# Fitting a minibinder to a VRR-NUC domain protein

The surface covered by this binder belongs to a VRR-NUC domain-containing protein from Bacillota. It takes in a short strand, parts of neighbouring helices and nearby loops, with hydrophobic side chains scattered among charged ones.

The target sequence, which may be one domain of the protein: MKAPSESAEQIELFRWAGYSRGKYPELELMHHIPNGGKRSEIEAARFKREGVLAGVSDIFLPVARGKYHGLYIEMKAQKGKVSDHQKWWIEEVTKQGYLAEVCYGWEMAKDVIVNYLEVTL

The starting minibinder, 72 residues long: QYNFGINEEDAKKIRKGLKLLKKMDESEDPDDDGLTGKEKKKYEKYLKKFPNHLKFFDESVKEKRALRRLLR

Predicted complex (target, then binder):
Amino acid sequence: MKAPSESAEQIELFRWAGYSRGKYPELELMHHIPNGGKRSEIEAARFKREGVLAGVSDIFLPVARGKYHGLYIEMKAQKGKVSDHQKWWIEEVTKQGYLAEVCYGWEMAKDVIVNYLEVTL
Amino acid sequence: QYNFGINEEDAKKIRKGLKLLKKMDESEDPDDDGLTGKEKKKYEKYLKKFPNHLKFFDESVKEKRALRRLLR
């Protein structure tokens, strides 16, 4: 059996988030930023004109905790690599006061999110 | 600065560190963090190795526990 894809990991994370909204109501705000996927040449050109930006992390939780204004998550499958565009994004939003994490699989992302939401500072 | 050099095995260790932090966070006794001696050693090893991934959460948990001690 092959390791789960990045998409499969992301789907499982949002399934968990759906089940967990009772305990963590803030998960209602967590959403996918669709920067990738299969597109025709016409669609790709339109999305670029609409402001799609390479490297933006897959997942955003716009909930402030401690010194951070929100949490970005770059979801990776088990052997996924972080692109230069993704590194740039993570570094830039960190300068702007966001926490940004690369997570290998949905369970790591869940643990990061839970710890983030439970910060009291 | 974010350490982009972590691999899949490092991610497992970071995840374990986060689980140990949650265990500490859930302990109601401000004088007992709820970890065994072995768990404490493992957690400190991970915190030292992956400070960019664990330090923010470590600081939050330790501040909560310090406040519990003051309010007791």

Each mutant was made from the best design so far, the incumbent, and compared with it. All structures and binding changes here are computational predictions, and none was observed in an experiment.

## 1. Y2L and K19V

With Y2L and K19V, the complex was predicted to be about as tight as with the starting design, which remained the incumbent. In the binder's opening loop, Y2 had rested against target I90, E101 and V102, hydrogen bonding to E101 and the V102 backbone. Leucine only grazed target E91. Position 19, in helix 1, hardly reached target D111 either way. The contacts do not explain why losing the tyrosine was tolerated.

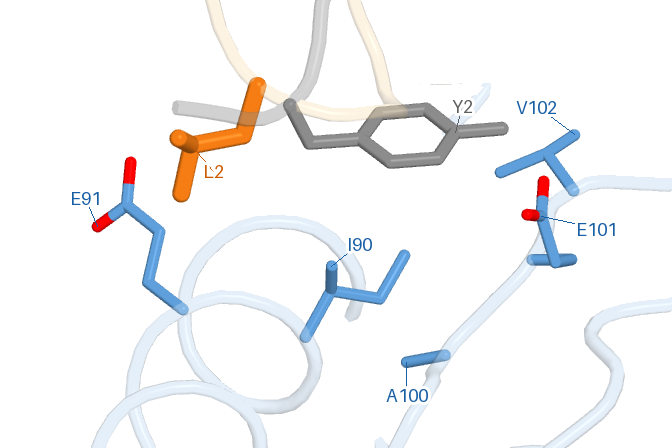
Y2L near target I90, E91, E101 and V102, with the old side chain gray, the new one orange and target residues blue. Throughout, dashed lines are the polar contacts of just the one model drawn; a bond that most other predictions lack is treated as absent in the text.

## 2. N7T and E8Y

For N7T with E8Y, the computed verdict was improved binding, and both were kept. Loop position 7 had no stable target contact before or after. In helix 1, E8 had touched target Q78, and tyrosine reached Y104 as well. The added contact or the removal of the glutamate may have helped, though neither mutation was tested alone.

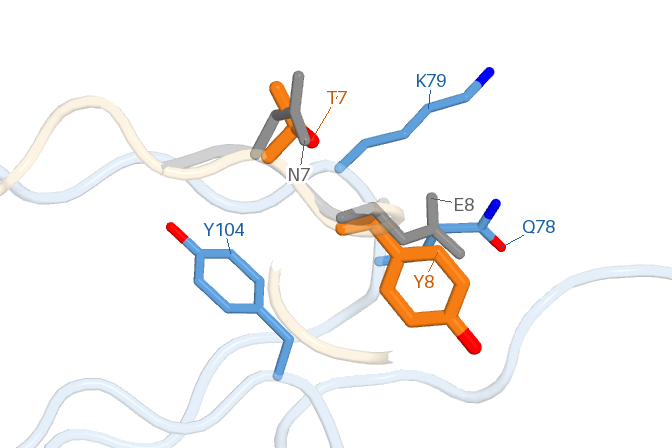
E8Y and N7T with target Q78, K79 and Y104.

## 3. S60A

S60A produced tighter predicted binding and joined the incumbent. Serine and alanine both sat against target V119 from helix 3, and a methyl group plausibly suits that hydrophobic neighbour better than a hydroxyl. Binder H53 also gained hydrogen bonds to target E101 and the V102 backbone, while binder K64 lost its bond to the target's E118 backbone.

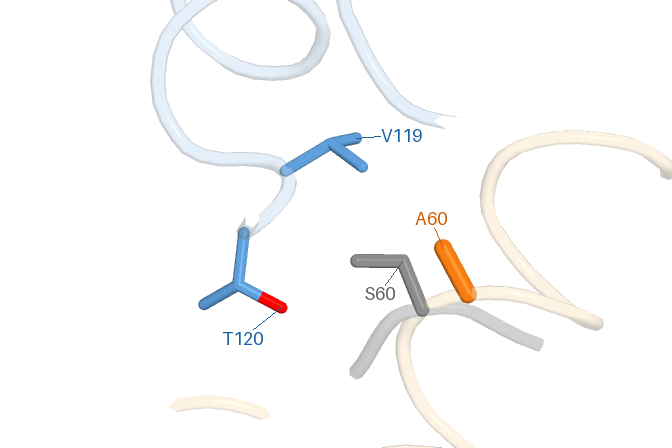
S60A beside target V119 and T120.

## 4. F57W

Modelled affinity with F57W showed a steep decline from the incumbent. In helix 3, F57 had nestled against target L99, N115, Y116 and V119. Tryptophan gave up Y116, reached E101 and V112, and hydrogen bonded to T120. Binder H53 lost its hold on target E101, suggesting that the larger ring disturbed its surroundings.

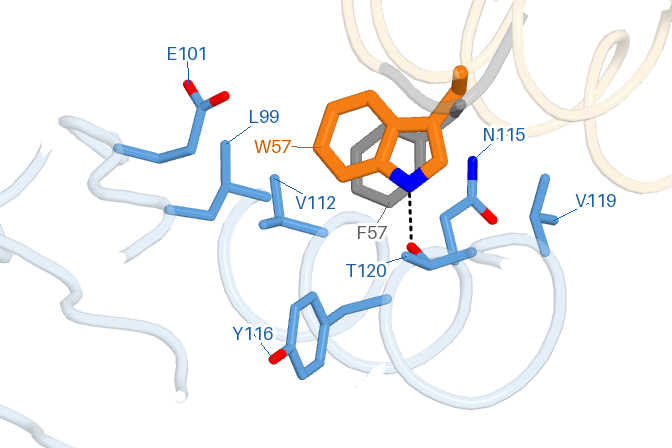
F57W among target L99, E101, V112, N115, Y116, V119 and T120.

## 5. T7N and A60S

The predicted binding outlook for T7N with A60S was negative, so neither reversion was kept. Asparagine lost the threonine's faint contact with target Y104. Serine still met target V119, but binder H53 lost its bonds to the target strand. That mirrored mutant 3, making position 60 the likelier cause.

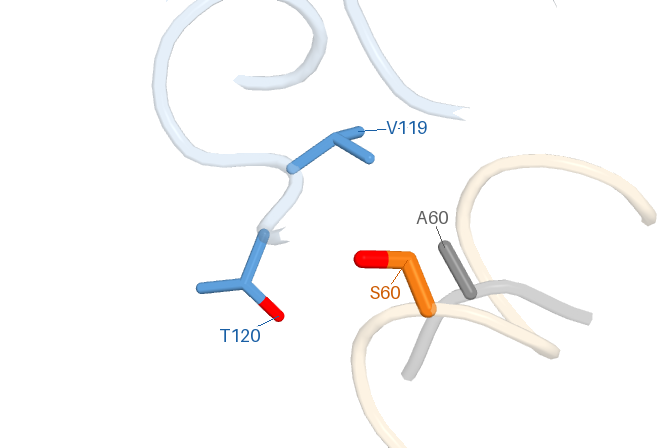
A60S beside target V119 and T120.

## 6. I6L and R15L

The complex bearing I6L and R15L was predicted to be far looser than the incumbent's. In helix 1, R15 had lain along target E107 and M108 and formed a salt bridge with D111. Leucine touched E107 and D111 but could offer these acids no opposite charge. At loop position 6, contact with target Y104 faded, so either mutation may have contributed.

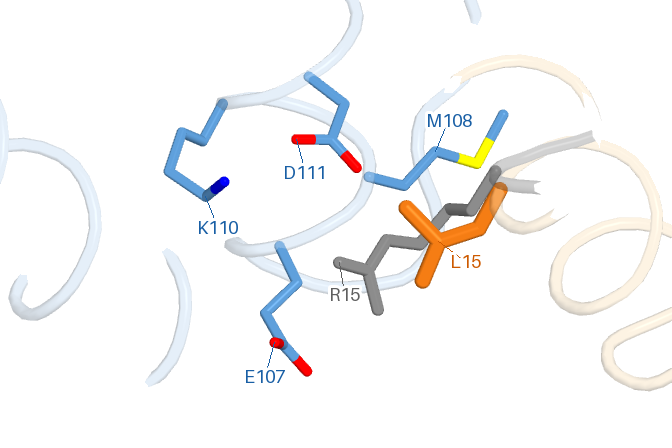
R15L facing target E107, M108, K110 and D111.

## 7. E9K and D25N

The verdict on E9K with D25N was improved predicted binding, and this mutant became the incumbent. Both positions lie in helix 1, where residue 9 never settled against the target. D25 had placed a negative charge near target E118, whereas neutral asparagine just brushed it. Relief of that repulsion is a reasonable explanation, although E9K also changed the binder's charge.

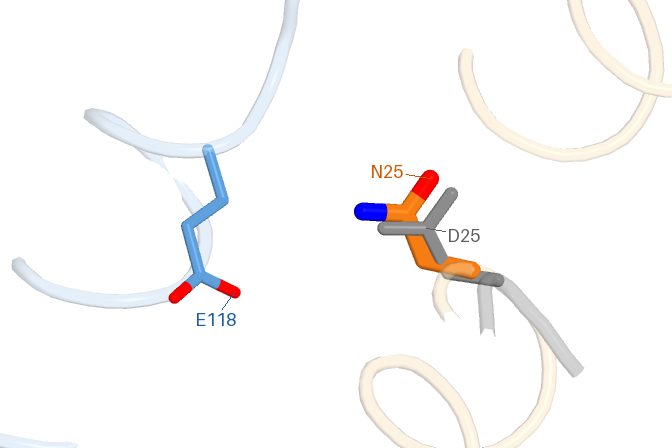
D25N next to target E118.

## 8. Y2K

Y2K produced weaker binding in the model and was dropped. Lysine found no lasting contact, giving up the tyrosine's packing with target I90, E101 and V102 and its hydrogen bonds to the strand. Since leucine had been tolerated alongside K19V, the trouble may have been a flexible, charged side chain as much as the lost bonds.

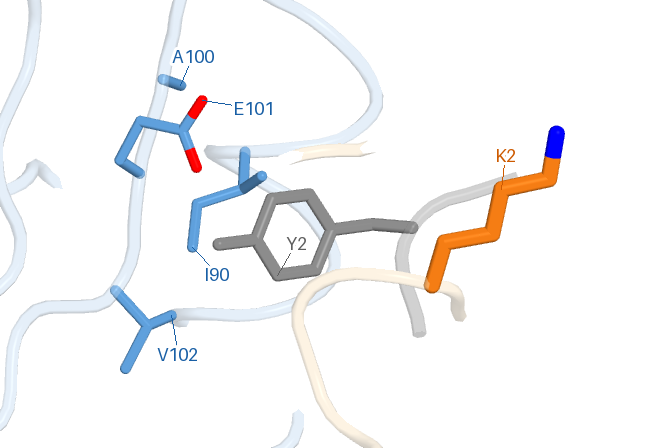
Y2K near target I90, A100, E101 and V102.

## 9. Y8E and K19R

With Y8E and K19R, expected affinity fell far below the incumbent's. Glutamate hydrogen bonded to target Q78 but no longer reached Y104. R19 gained a salt bridge with target D111 while approaching the like-charged K110. Elsewhere, binder Y2, I6 and H53 lost hydrogen bonds to the target strand, which may have outweighed the gains.

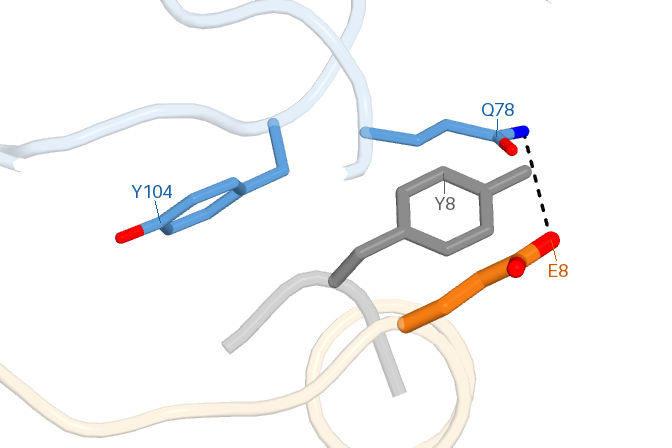
Y8E with target Q78 and Y104.

## 10. F4A and L18I

For F4A with L18I, the computed binding outlook was strongly negative. F4, in the opening loop, had sat among target V82, K87, I90, E91 and V102, while L18 in helix 1 had met target D111, V112 and N115. The mutant could not be placed reliably, leaving its contacts unknown. Losing the ring probably mattered, but isoleucine's different branching may have too.

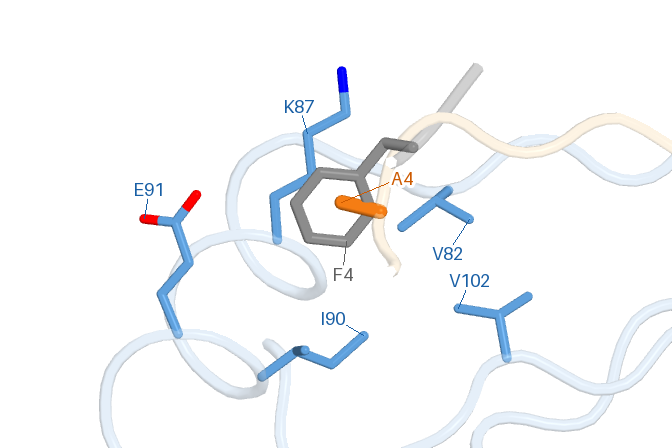
F4A with target V82, K87, I90, E91 and V102.

## 11. Y8E and R15Y

The binder carrying Y8E and R15Y was expected to form a much looser complex than the incumbent. Y15 hydrogen bonded to target D111 but could not reproduce arginine's salt bridges with E107 and D111. E8 left target Q78 and bonded to Y104 and the K79 backbone, while binder Y2 lost target I90 and E101. The missing positive charge and a shifted pose were both plausible costs.

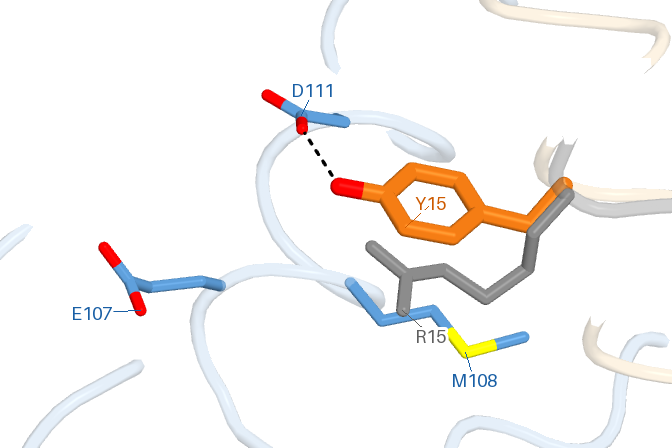
R15Y near target E107, M108 and D111, with the old binder laid onto the new pose.

## 12. F4V

For F4V, the modelled verdict was worsened binding. Valine retained target K87 and I90 but lost V82, E91 and V102, and binder Y2 lost its hydrogen bonds to the strand. This single mutation suggested that the site needs size as well as hydrophobicity, perhaps partly to steady the loop.

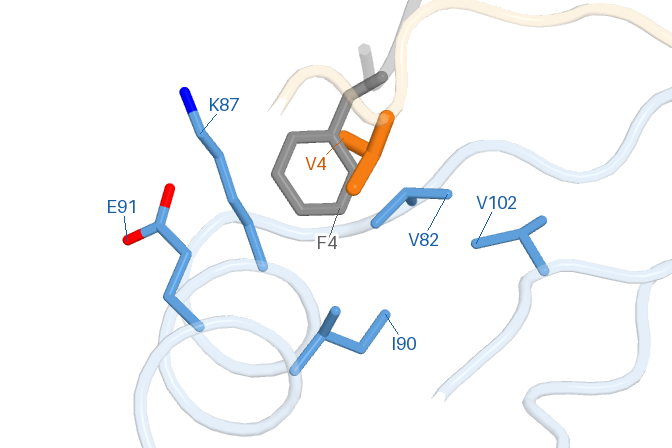
F4V among target V82, K87, I90, E91 and V102.

## 13. N52Y

N52Y produced weaker predicted binding and was set aside. At this helix 3 position, both side chains only skimmed target E101. Binder Y2 and H53, however, lost their hydrogen bonds to that glutamate, so the bulky ring may have acted indirectly.

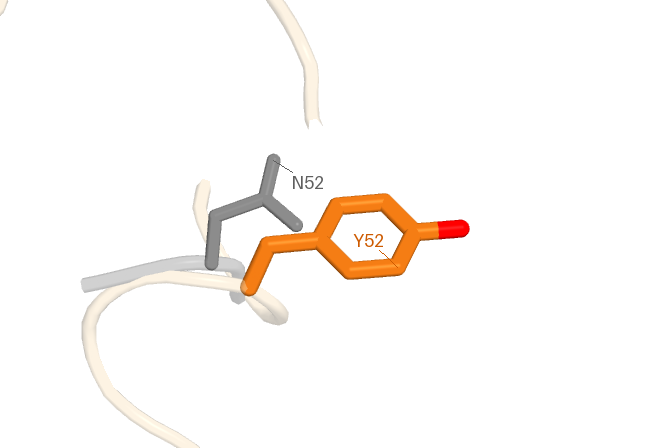
N52Y, with no target residue close enough to be drawn.

## 14. L21K and K22V

Computed affinity with L21K and K22V declined sharply from the incumbent's. In helix 1, K22 had leaned on target V114 and formed a salt bridge with E118, despite lying near target K23. Valine lost all of this and merely grazed target N115, as position 21 did before and after. Binder H53 also let go of the strand. The salt bridge was a likely loss to matter, though L21K could share the blame.

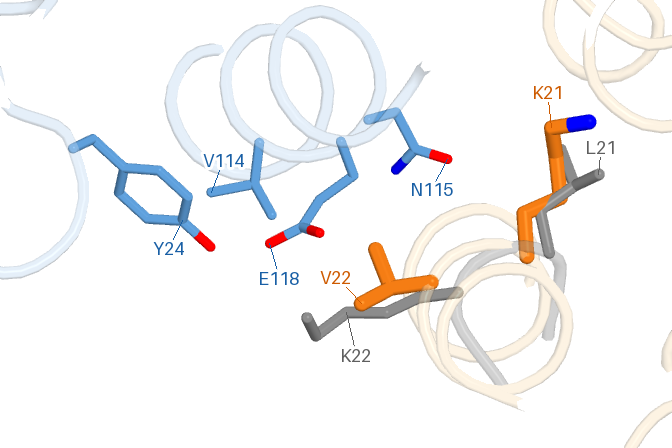
K22V and L21K near target Y24, V114, N115 and E118.

## 15. F56M

The predicted binding outlook for F56M was positive, and the mutation was carried forward. Methionine kept the ring's contacts with target Y68 and L99 but released Y116. Binder N25 now reached target V119, and binder K64 gained target L121 and a bond to the V119 backbone. A slimmer, flexible side chain may have let helix 3 settle more comfortably.

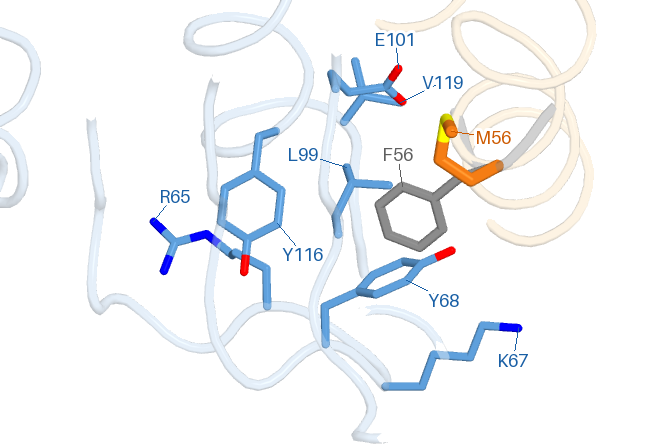
F56M among target Y68, L99, Y116 and V119.

## 16. L18T and M56W

With L18T and M56W, the modelled complex was far looser than the incumbent's. Threonine lost leucine's packing against target D111 and V112 and scarcely reached N115. Tryptophan left target Y68, kept L99, and added N115, Y116 and a hydrogen bond to E101. Lost hydrophobic contact in helix 1, extra bulk in helix 3, or both could account for the result.

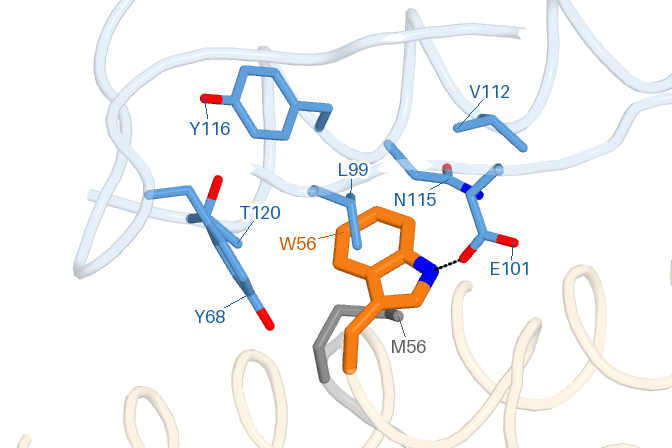
M56W among target Y68, L99, E101, N115 and Y116.

## 17. Y2F and I6H

The computed verdict on Y2F with I6H was worsened binding. Lacking the hydroxyl, F2 lost the bonds to target E101 and V102 and lay against I90, E91 and T94. H6 preserved the backbone hydrogen bond to target Y104, but binder Y8 lost contact with that ring. Because mutant 1 had tolerated losing the same tyrosine bonds, they may not be the whole explanation.

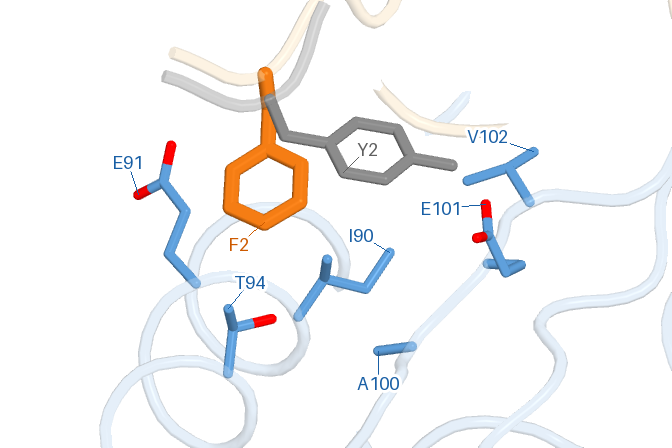
Y2F near target I90, E91, T94, E101 and V102.

## 18. T7D and Y8S

Together, T7D and Y8S produced tighter predicted binding, and both entered the incumbent. Position 7 remained at the fringe of target Y104. Serine kept contact with target Q78 and Y104 and added a hydrogen bond to the Q78 backbone. A ring was thus unnecessary here, and the new bond may have helped, although its effect could not be separated from that of T7D.

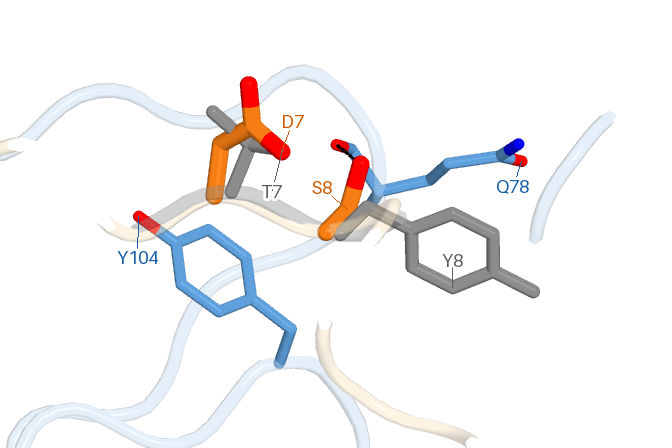
Y8S and T7D with target Q78 and Y104.

## 19. A11T and A60L

With A11T and A60L, predicted affinity dropped far below the incumbent's. In helix 1, threonine pressed against target M108, which alanine had only brushed. L60 traded target V119 for Y68, and binder K64 lost its bonds to the backbone of target E118 and V119. Leucine may have been too large for this spot, though A11T could also have contributed.

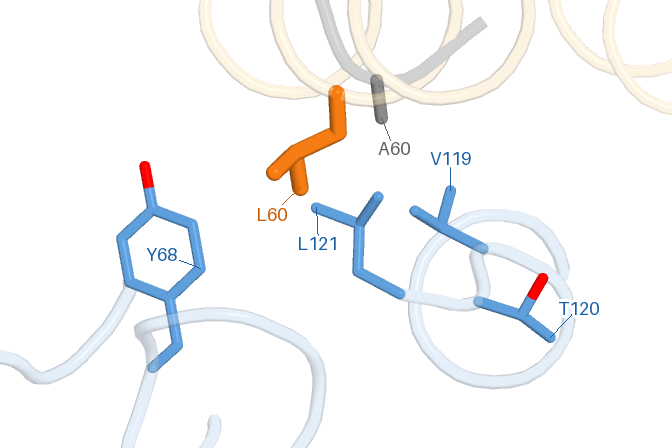
A60L near target Y68, V119, T120 and L121.

## The resulting design

The best design overall was mutant 18, which differed from the start by N7D, E8S, E9K, D25N, F56M and S60A. It was predicted to bind far better than the starting design, with a confidently modelled interface.

Its sequence: QYNFGIDSKDAKKIRKGLKLLKKMNESEDPDDDGLTGKEKKKYEKYLKKFPNHLKMFDEAVKEKRALRRLLR

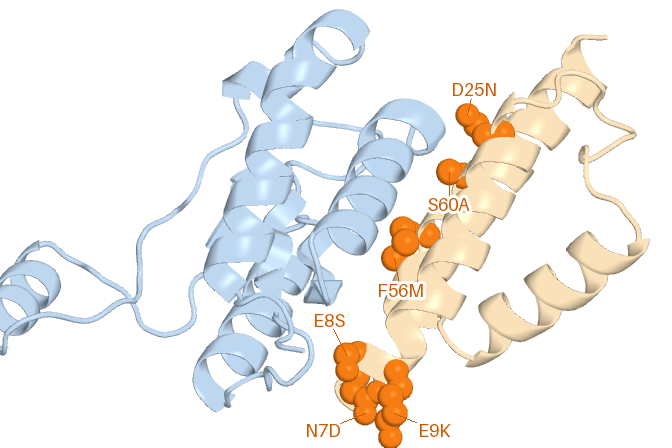
The final complex, with the target pale blue, the binder pale orange and side chains that differ from the start as orange spheres.

## What this target wants from a binder

In the binder's opening loop, the predictions favor a large hydrophobic residue, F4, against target V82, K87, I90 and E91. Binder Y2 and H53 hydrogen bond to the target strand at E101 and V102. Lysine at position 2 and tyrosine at 52 are disfavored, although leucine at 2 was tolerated in a double mutant.

Along helix 1, they favor R15 opposite target E107 and D111, hydrophobic L18 against target V112, and K22 and a neutral residue 25 near target E118. At position 8, designs with serine or tyrosine fared better than those with glutamate. These preferences all come from paired mutations, so they are less certain.

In helix 3, they favor hydrophobic side chains of the proper size: methionine at 56 against target Y68 and L99, phenylalanine at 57 against target L99, Y116 and V119, and alanine at 60 against V119. Extra bulk is best avoided here, since every mutant with tryptophan at 56 or 57, or leucine at 60, was predicted to bind far more weakly.